Target, a PadR family transcriptional regulator from Alphaproteobacteria: MLRNRKLSNPSRIILAAMLGRRSEWPHGYELSKATGVGFGTLYPLLMRLEERGFLEARWLESSDGGRPPRHAYRLTNAGVELARVNPPDETRRPASNAIGMTS

Starting antibody Fv: VH: EVQLQQSGTVLARPGTSVKMSCKASGYTFKYFWYHWVKQRPGQGLEWIGSIFPALGATNYKQKFKGKAKLTAVTSASTAYMEVNSLTNEDSAVYYCTRGNGNRSLLYWGQGTLVTVSA VL: DIQMTQTTSSLSASLGDRVTIGCRASQDVSKYLNWYQQKPDGAVRLLIYYANKLQSGVPSRFSGSGSGTHFSLTISNLEQEDIGTYFCHQDDSDPLTFGSGTKLEIK

Here is the predicted structure of the unmutated complex.
Amino acid sequence: MLRNRKLSNPSRIILAAMLGRRSEWPHGYELSKATGVGFGTLYPLLMRLEERGFLEARWLESSDGGRPPRHAYRLTNAGVELARVNPPDETRRPASNAIGMTS
Amino acid sequence: EVQLQQSGTVLARPGTSVKMSCKASGYTFKYFWYHWVKQRPGQGLEWIGSIFPALGATNYKQKFKGKAKLTAVTSASTAYMEVNSLTNEDSAVYYCTRGNGNRSLLYWGQGTLVTVSA
Amino acid sequence: DIQMTQTTSSLSASLGDRVTIGCRASQDVSKYLNWYQQKPDGAVRLLIYYANKLQSGVPSRFSGSGSGTHFSLTISNLEQEDIGTYFCHQDDSDPLTFGSGTKLEIK
Repeated sequence: MLRNRKLSNPSRIILAAMLGRRSEWPHGYELSKATGVGFGTLYPLLMRLEERGFLEARWLESSDGGRPPRHAYRLTNAGVELARVNPPDETRRPASNAIGMTS
Repeated sequence: EVQLQQSGTVLARPGTSVKMSCKASGYTFKYFWYHWVKQRPGQGLEWIGSIFPALGATNYKQKFKGKAKLTAVTSASTAYMEVNSLTNEDSAVYYCTRGNGNRSLLYWGQGTLVTVSA
Repeated sequence: DIQMTQTTSSLSASLGDRVTIGCRASQDVSKYLNWYQQKPDGAVRLLIYYANKLQSGVPSRFSGSGSGTHFSLTISNLEQEDIGTYFCHQDDSDPLTFGSGTKLEIK
């Protein structure tokens, strides 16, 4: 299977989380929690995926209730195909920001 | 190599609960969907639900909502399923399996046999 | 829920034969259709994903075809180790659903 471009592991994790819930609309903060990626890095990734037609975004209420509306995201059909061929890395990597943990 | 090791056979009485485990090895646990599949004796495969450990996010087939509870402990690389209010209809082999980006079920545990009898 | 139908519940064939197992989906699932083998001891493995893609480590005598609502698994040159039950499975929408299975026996 040919891949067009190498995706970062944070992007692969985002895609994997969303693929398992194709009909759901996770908010950015849920995706940040799942990936460990801060908003400053996360939102540019989400915007780029949306611009390339792999995500769609909508202004929806938070699933946690009581929070103000925020942008929520869902995979397009093209995004599903991208996710399918770009699973998260399976090998362990030294944690760049993990305190006292390697392996 | 990726392995899913499930907990052993359970003999249980009606009305009790069982919690079974699925320990993953050989990869980063928390960034994959783990699925649970039921198979009654002589019958086919029935999907129960799935969990994404990094989020604690779960999906359930409607008939299993409130019946099965999926959890995960990332520090132990282990997914769990608890089935409550056991009846004879819950006697089955329960498989833990992991998807691979495309929701196909690539890695399978060996199964946990649960037998419910008076 | 998407219903997956395997009308043949059991199939008997000889070593070296070519067999085809069918599967129908109650609605269009595109190519989001997988095939699994369950051995007599209960072990399950993925054979084919995305309708026609061979999983790594699976012998090339297994092949899949179809899209939409009609799918098939073909096993060429049957070997003794191919005894088991074969399930189709759609992963297009929740809940994920399996066919009822086709048991393959060797004469």

The site comprised target helix residues I13 to G20, E30 to A34, E81 and R84, with loop residues R21, R22 and P87 to R92. Numbering is sequential along each chain. The starting heavy chain covered the small residues around target A16 and reached P88 and E90, while the light chain met target R22, E81 and R84. All structures described here, and every gain, loss or lack of effect, were computed rather than measured.

Each variant was compared with its parent, the best design up to that point. Heavy-chain F32Q, in CDR-H1, was predicted to diminish binding. The phenylalanine had rested against target P88 and E90, which glutamine only grazed, and light-chain Y32 lost its hydrogen bond to target E81. A flexible amide probably covered the proline less well than a flat, nonpolar ring.

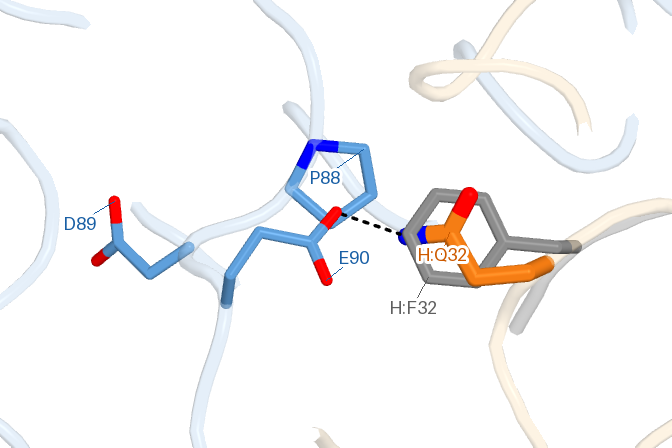
Heavy-chain F32Q beside target P88, D89 and E90, with the old side chain gray, the new one orange and target residues blue. Dashes in these pictures mark polar contacts in a single prediction; the text goes by what most predictions agree on, which may be fewer bonds.

Heavy-chain N102L, in CDR-H3, was predicted to destabilize the complex. Asparagine and leucine both lay against target R84, so the contacts did not explain the difference, but added hydrophobicity alone evidently brought no benefit.

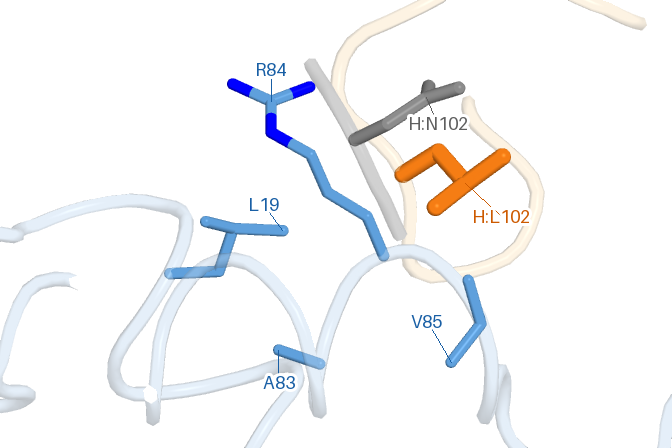
Heavy-chain N102L with target L19, A83, R84 and V85.

Light-chain Y32S and K53R together were predicted to be tolerated, and the parent was kept. In CDR-L1, tyrosine had packed against target V80 and E81 and hydrogen-bonded to E81, whereas serine bonded to target R84. In CDR-L2, position 53 exchanged a glancing contact with target R84 for one with V85. The new bond may have offset the loss of the ring.

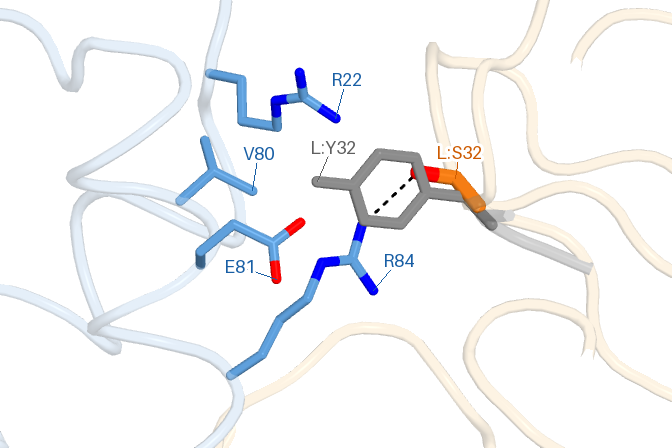
Light-chain Y32S with target R22, V80, E81 and R84.

Combining heavy-chain F52L with light-chain Y50R was predicted to be severely damaging. In the parent, the CDR-H2 phenylalanine covered target A16 and A17, and the CDR-L2 tyrosine lay against target E81 and R84, hydrogen-bonding to E81. The variant could not be placed reliably on the target. Poorer coverage of the alanines and a new positive charge near R84 were both plausible causes.

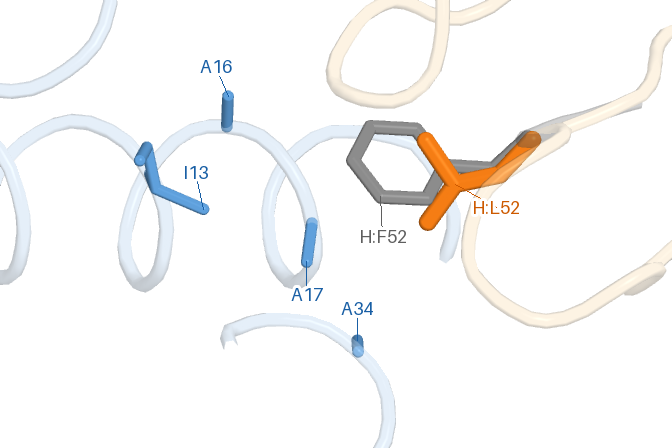
Heavy-chain F52L, from the pairing with light-chain Y50R, near target I13, A16, A17 and A34.

Heavy-chain F52L with light-chain D92N was predicted to diminish binding sharply. The CDR-L3 aspartate had formed a salt bridge and a backbone hydrogen bond with target R22, but no dependable model emerged to show the new contacts. The shared F52L change fell under suspicion, although it was never tested alone.

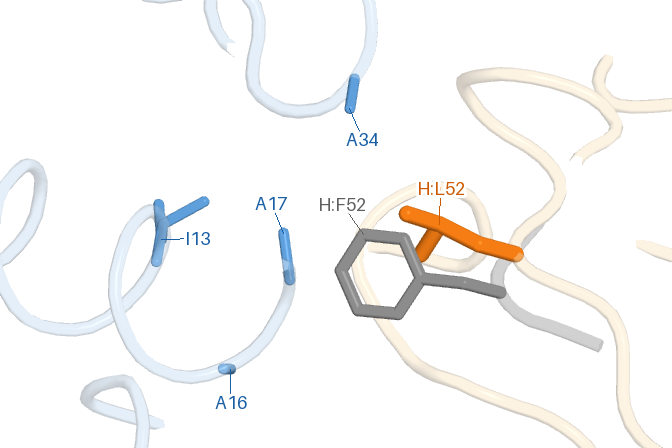
Heavy-chain F52L, from the pairing with light-chain D92N, near target I13, A16, A17 and A34.

The single CDR-H1 change heavy-chain Y31L was predicted to destabilize the complex greatly. Tyrosine had spanned target I13 and P88, linking the helical and loop parts of the site. With leucine the binding mode was uncertain, suggesting that a branched aliphatic side chain could not stand in for the ring.

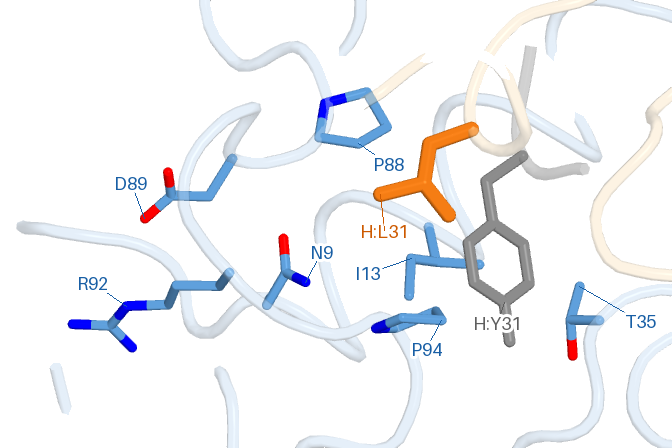
Heavy-chain Y31L among target residues including I13, T35 and P88.

Heavy-chain T28M and T58I were predicted to leave binding about the same and were not retained. In CDR-H1, methionine reached target I13 and E90, where threonine had only brushed T91. In CDR-H2, position 58 kept its hydrogen bond to target R21, which came from the backbone and did not require threonine. Elsewhere, CDR-H1 gained further packing while heavy-chain F52 lost contact with target A16, possibly cancelling the benefit.

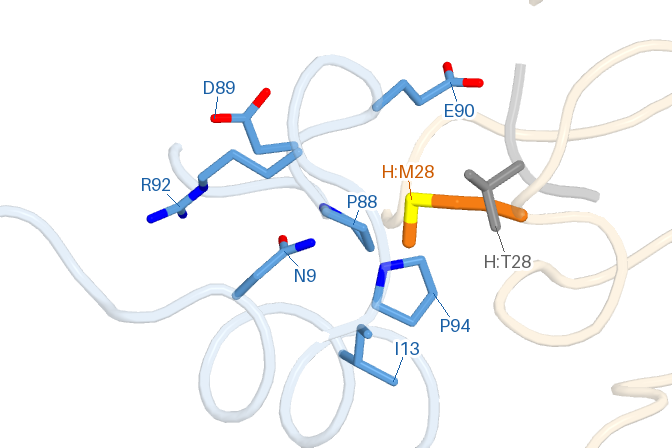
Heavy-chain T28M among target residues including I13, P88 and E90.

Heavy-chain N102Y with light-chain D92N was predicted to boost binding, and this variant became the parent. Tyrosine kept the contact with target R84 and extended it to V85. The light-chain asparagine gave up the salt bridge to target R22 but preserved the backbone hydrogen bond. Broader packing by the ring may have supplied what leucine had not, though neither change was isolated.

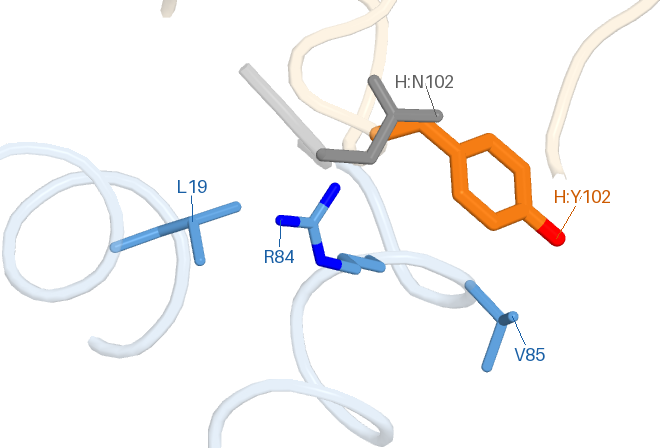
Heavy-chain N102Y with target L19, R84 and V85.

The heavy-chain pair Y31H and R103E was predicted to be advantageous, and both changes were carried forward. Histidine kept a ring against target I13 and traded packing on P88 for a hydrogen bond to the backbone of target A34. In CDR-H3, arginine had touched target L19 while holding a positive charge close to target R84. Glutamate retained the L19 contact, packed against R84 and formed salt bridges with target R22 and R84. Heavy-chain N100 also gained contact with target P87. Relief of charge repulsion was a likely contributor, but could not be separated from the histidine's effect.

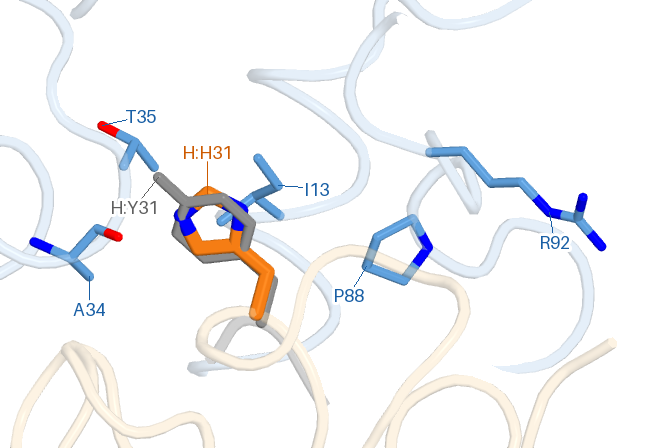
Heavy-chain Y31H with target I13, A34, T35, P88 and R92.

A variant carrying heavy-chain N59Y and light-chain Y32A was predicted to be highly damaging. The CDR-H2 asparagine had hydrogen-bonded to the backbone of target G20, and the light-chain tyrosine lay against target R84 in this parent. Either loss could have mattered, but the modelled complex was too uncertain to tell.

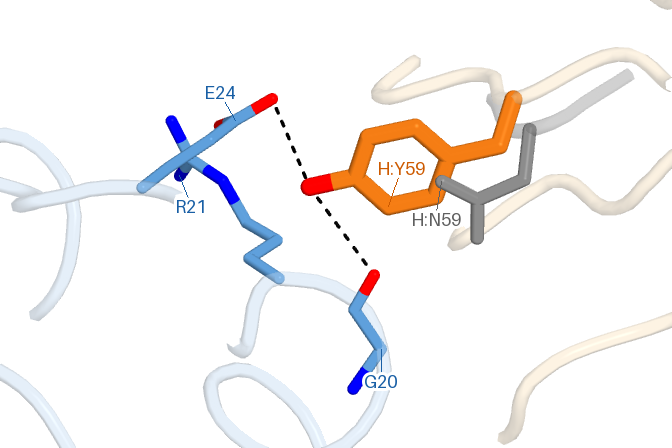
Heavy-chain N59Y with target G20, R21 and E24.

On its own, heavy-chain N59L was predicted to diminish binding greatly. Leucine still touched target G20, but its side chain could not form the hydrogen bond to that residue's backbone. This pointed to a need for the polar amide, beyond simply filling the space.

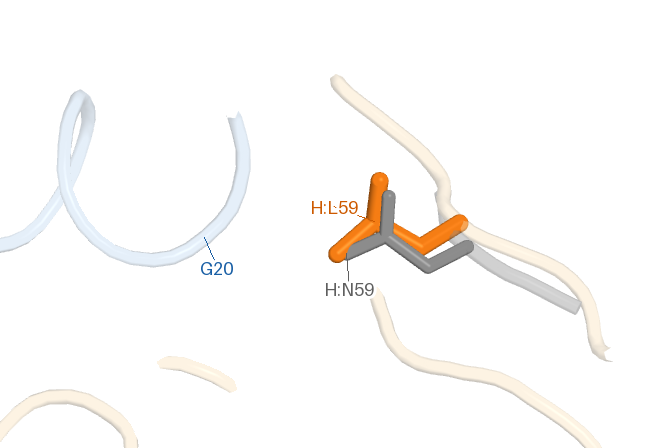
Heavy-chain N59L beside target G20.

Heavy-chain G26S was predicted to be tolerated, leaving the parent in place. This CDR-H1 position stayed peripheral, skimming target R92 as glycine and E90 as serine. Heavy-chain T28 gained contact with target E90, while heavy-chain H31 lost its hydrogen bond to target A34, suggesting that this bond was dispensable.

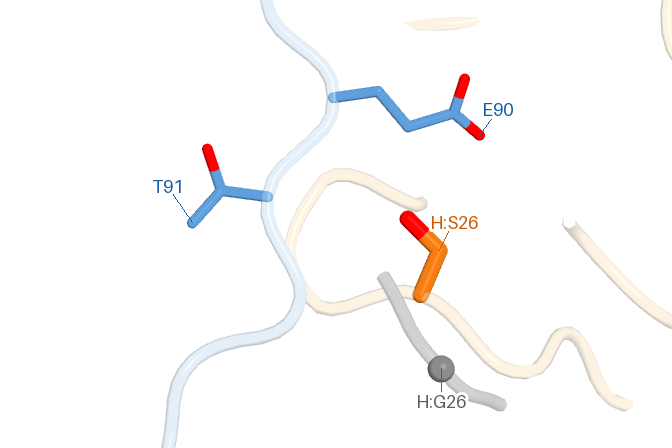
Heavy-chain G26S with target E90 and T91.

In CDR-H2, heavy-chain L55Y was predicted to destabilize the complex severely. Leucine had fitted against target K33 and A34, whereas tyrosine met E30 and A34. The bond from heavy-chain H31 to target A34 disappeared, but the preceding variant had lost it without penalty. The larger ring may instead have sat poorly against this helix.

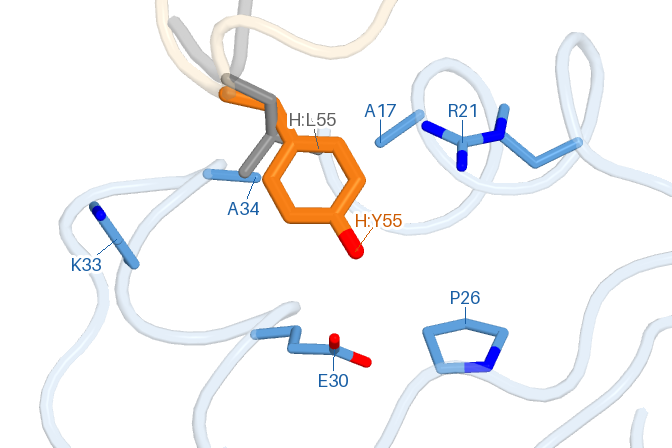
Heavy-chain L55Y among target residues including E30, K33 and A34.

Together, heavy-chain G26R and F32K were predicted to diminish binding. Arginine brought a like charge close to target R92. Lysine kept contact with target P88 and hydrogen-bonded to its backbone, but lost the packing on E90 and formed no salt bridge with it. Both repulsion and removal of the phenyl ring may have contributed.

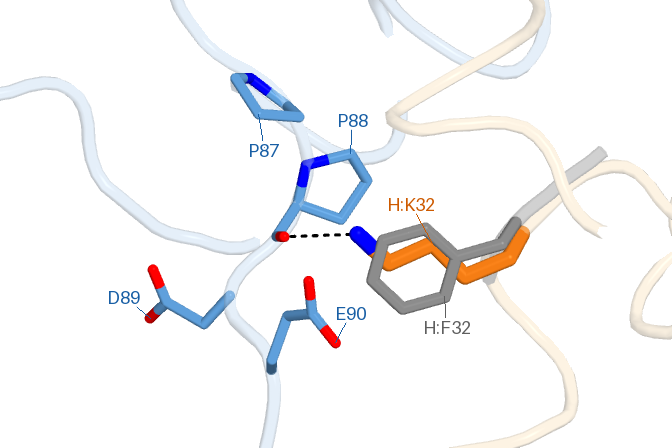
Heavy-chain F32K with target P87, P88, D89 and E90.

Heavy-chain F32H was predicted to be damaging. Histidine remained against target P88 but no longer covered E90, and a new contact between heavy-chain Y27 and target R92 did not compensate. Like glutamine and lysine, the smaller, more polar ring seemed unable to match phenylalanine's coverage of this loop.

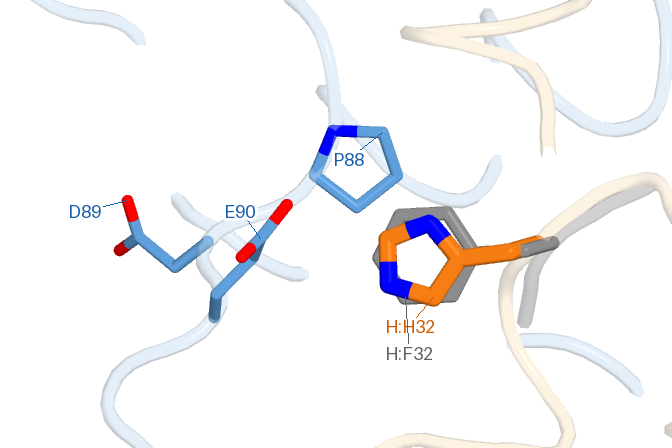
Heavy-chain F32H with target P88, D89 and E90.

Heavy-chain E103Y was predicted to stabilize the complex and was adopted. Tyrosine gave up the salt bridges but kept the packing on target L19 and R84, and it both lay against and hydrogen-bonded to target R22. Heavy-chain H31 again lost its bond to target A34. A negative charge was apparently unnecessary here, perhaps because a neutral ring could cover the leucine and the arginine side chains while still offering a polar hydroxyl.

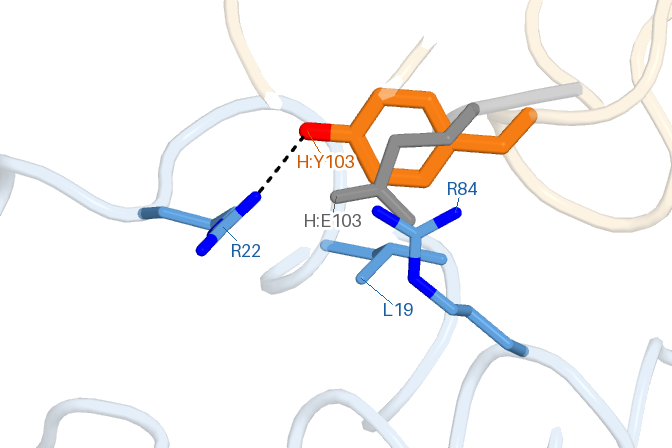
Heavy-chain E103Y with target L19, R22 and R84.

This variant was the best overall. It differed from the start by heavy-chain Y31H, N102Y and R103Y and light-chain D92N, which together were predicted to boost binding greatly, with a confidently modelled interface.

Final design: VH: EVQLQQSGTVLARPGTSVKMSCKASGYTFKHFWYHWVKQRPGQGLEWIGSIFPALGATNYKQKFKGKAKLTAVTSASTAYMEVNSLTNEDSAVYYCTRGNGYYSLLYWGQGTLVTVSA VL: DIQMTQTTSSLSASLGDRVTIGCRASQDVSKYLNWYQQKPDGAVRLLIYYANKLQSGVPSRFSGSGSGTHFSLTISNLEQEDIGTYFCHQDNSDPLTFGSGTKLEIK

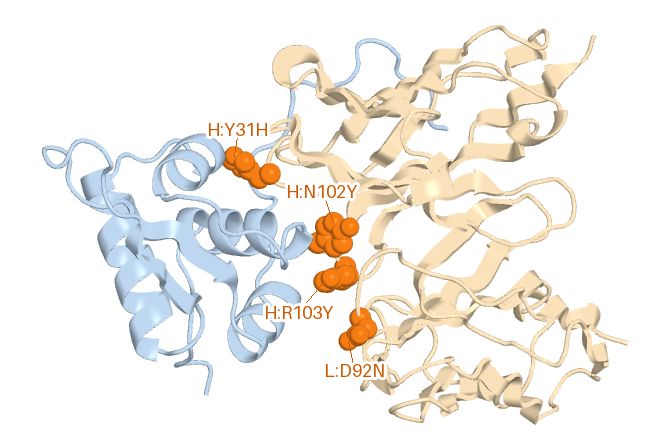
The final complex, with the target pale blue, the binder pale orange and side chains that differ from the start as orange spheres.

Overall, the predictions favored aromatic packing supported by hydrogen bonds to the target backbone. In CDR-H3, heavy-chain Y102 finally covered target L19 and G20, and Y103 lay against target L19, R22 and R84. Rings were also retained at heavy-chain H31 and F32, over target I13, P88 and E90, and at heavy-chain F52, over target A16 and A17. Heavy-chain W33, N59 and N100 bonded to the backbones of target A16, G20 and R84, respectively. Salt bridges joined heavy-chain R98 to target E90 and light-chain D91 to target R84, although neither binder position was varied. The predictions argued against polar replacements for heavy-chain F32, leucine at heavy-chain 31, 59 or 102, and a bulky ring in place of heavy-chain L55. Less certainly, since the evidence came from paired changes, they disfavored leucine at heavy-chain 52 and positive charge near target R84 or R92.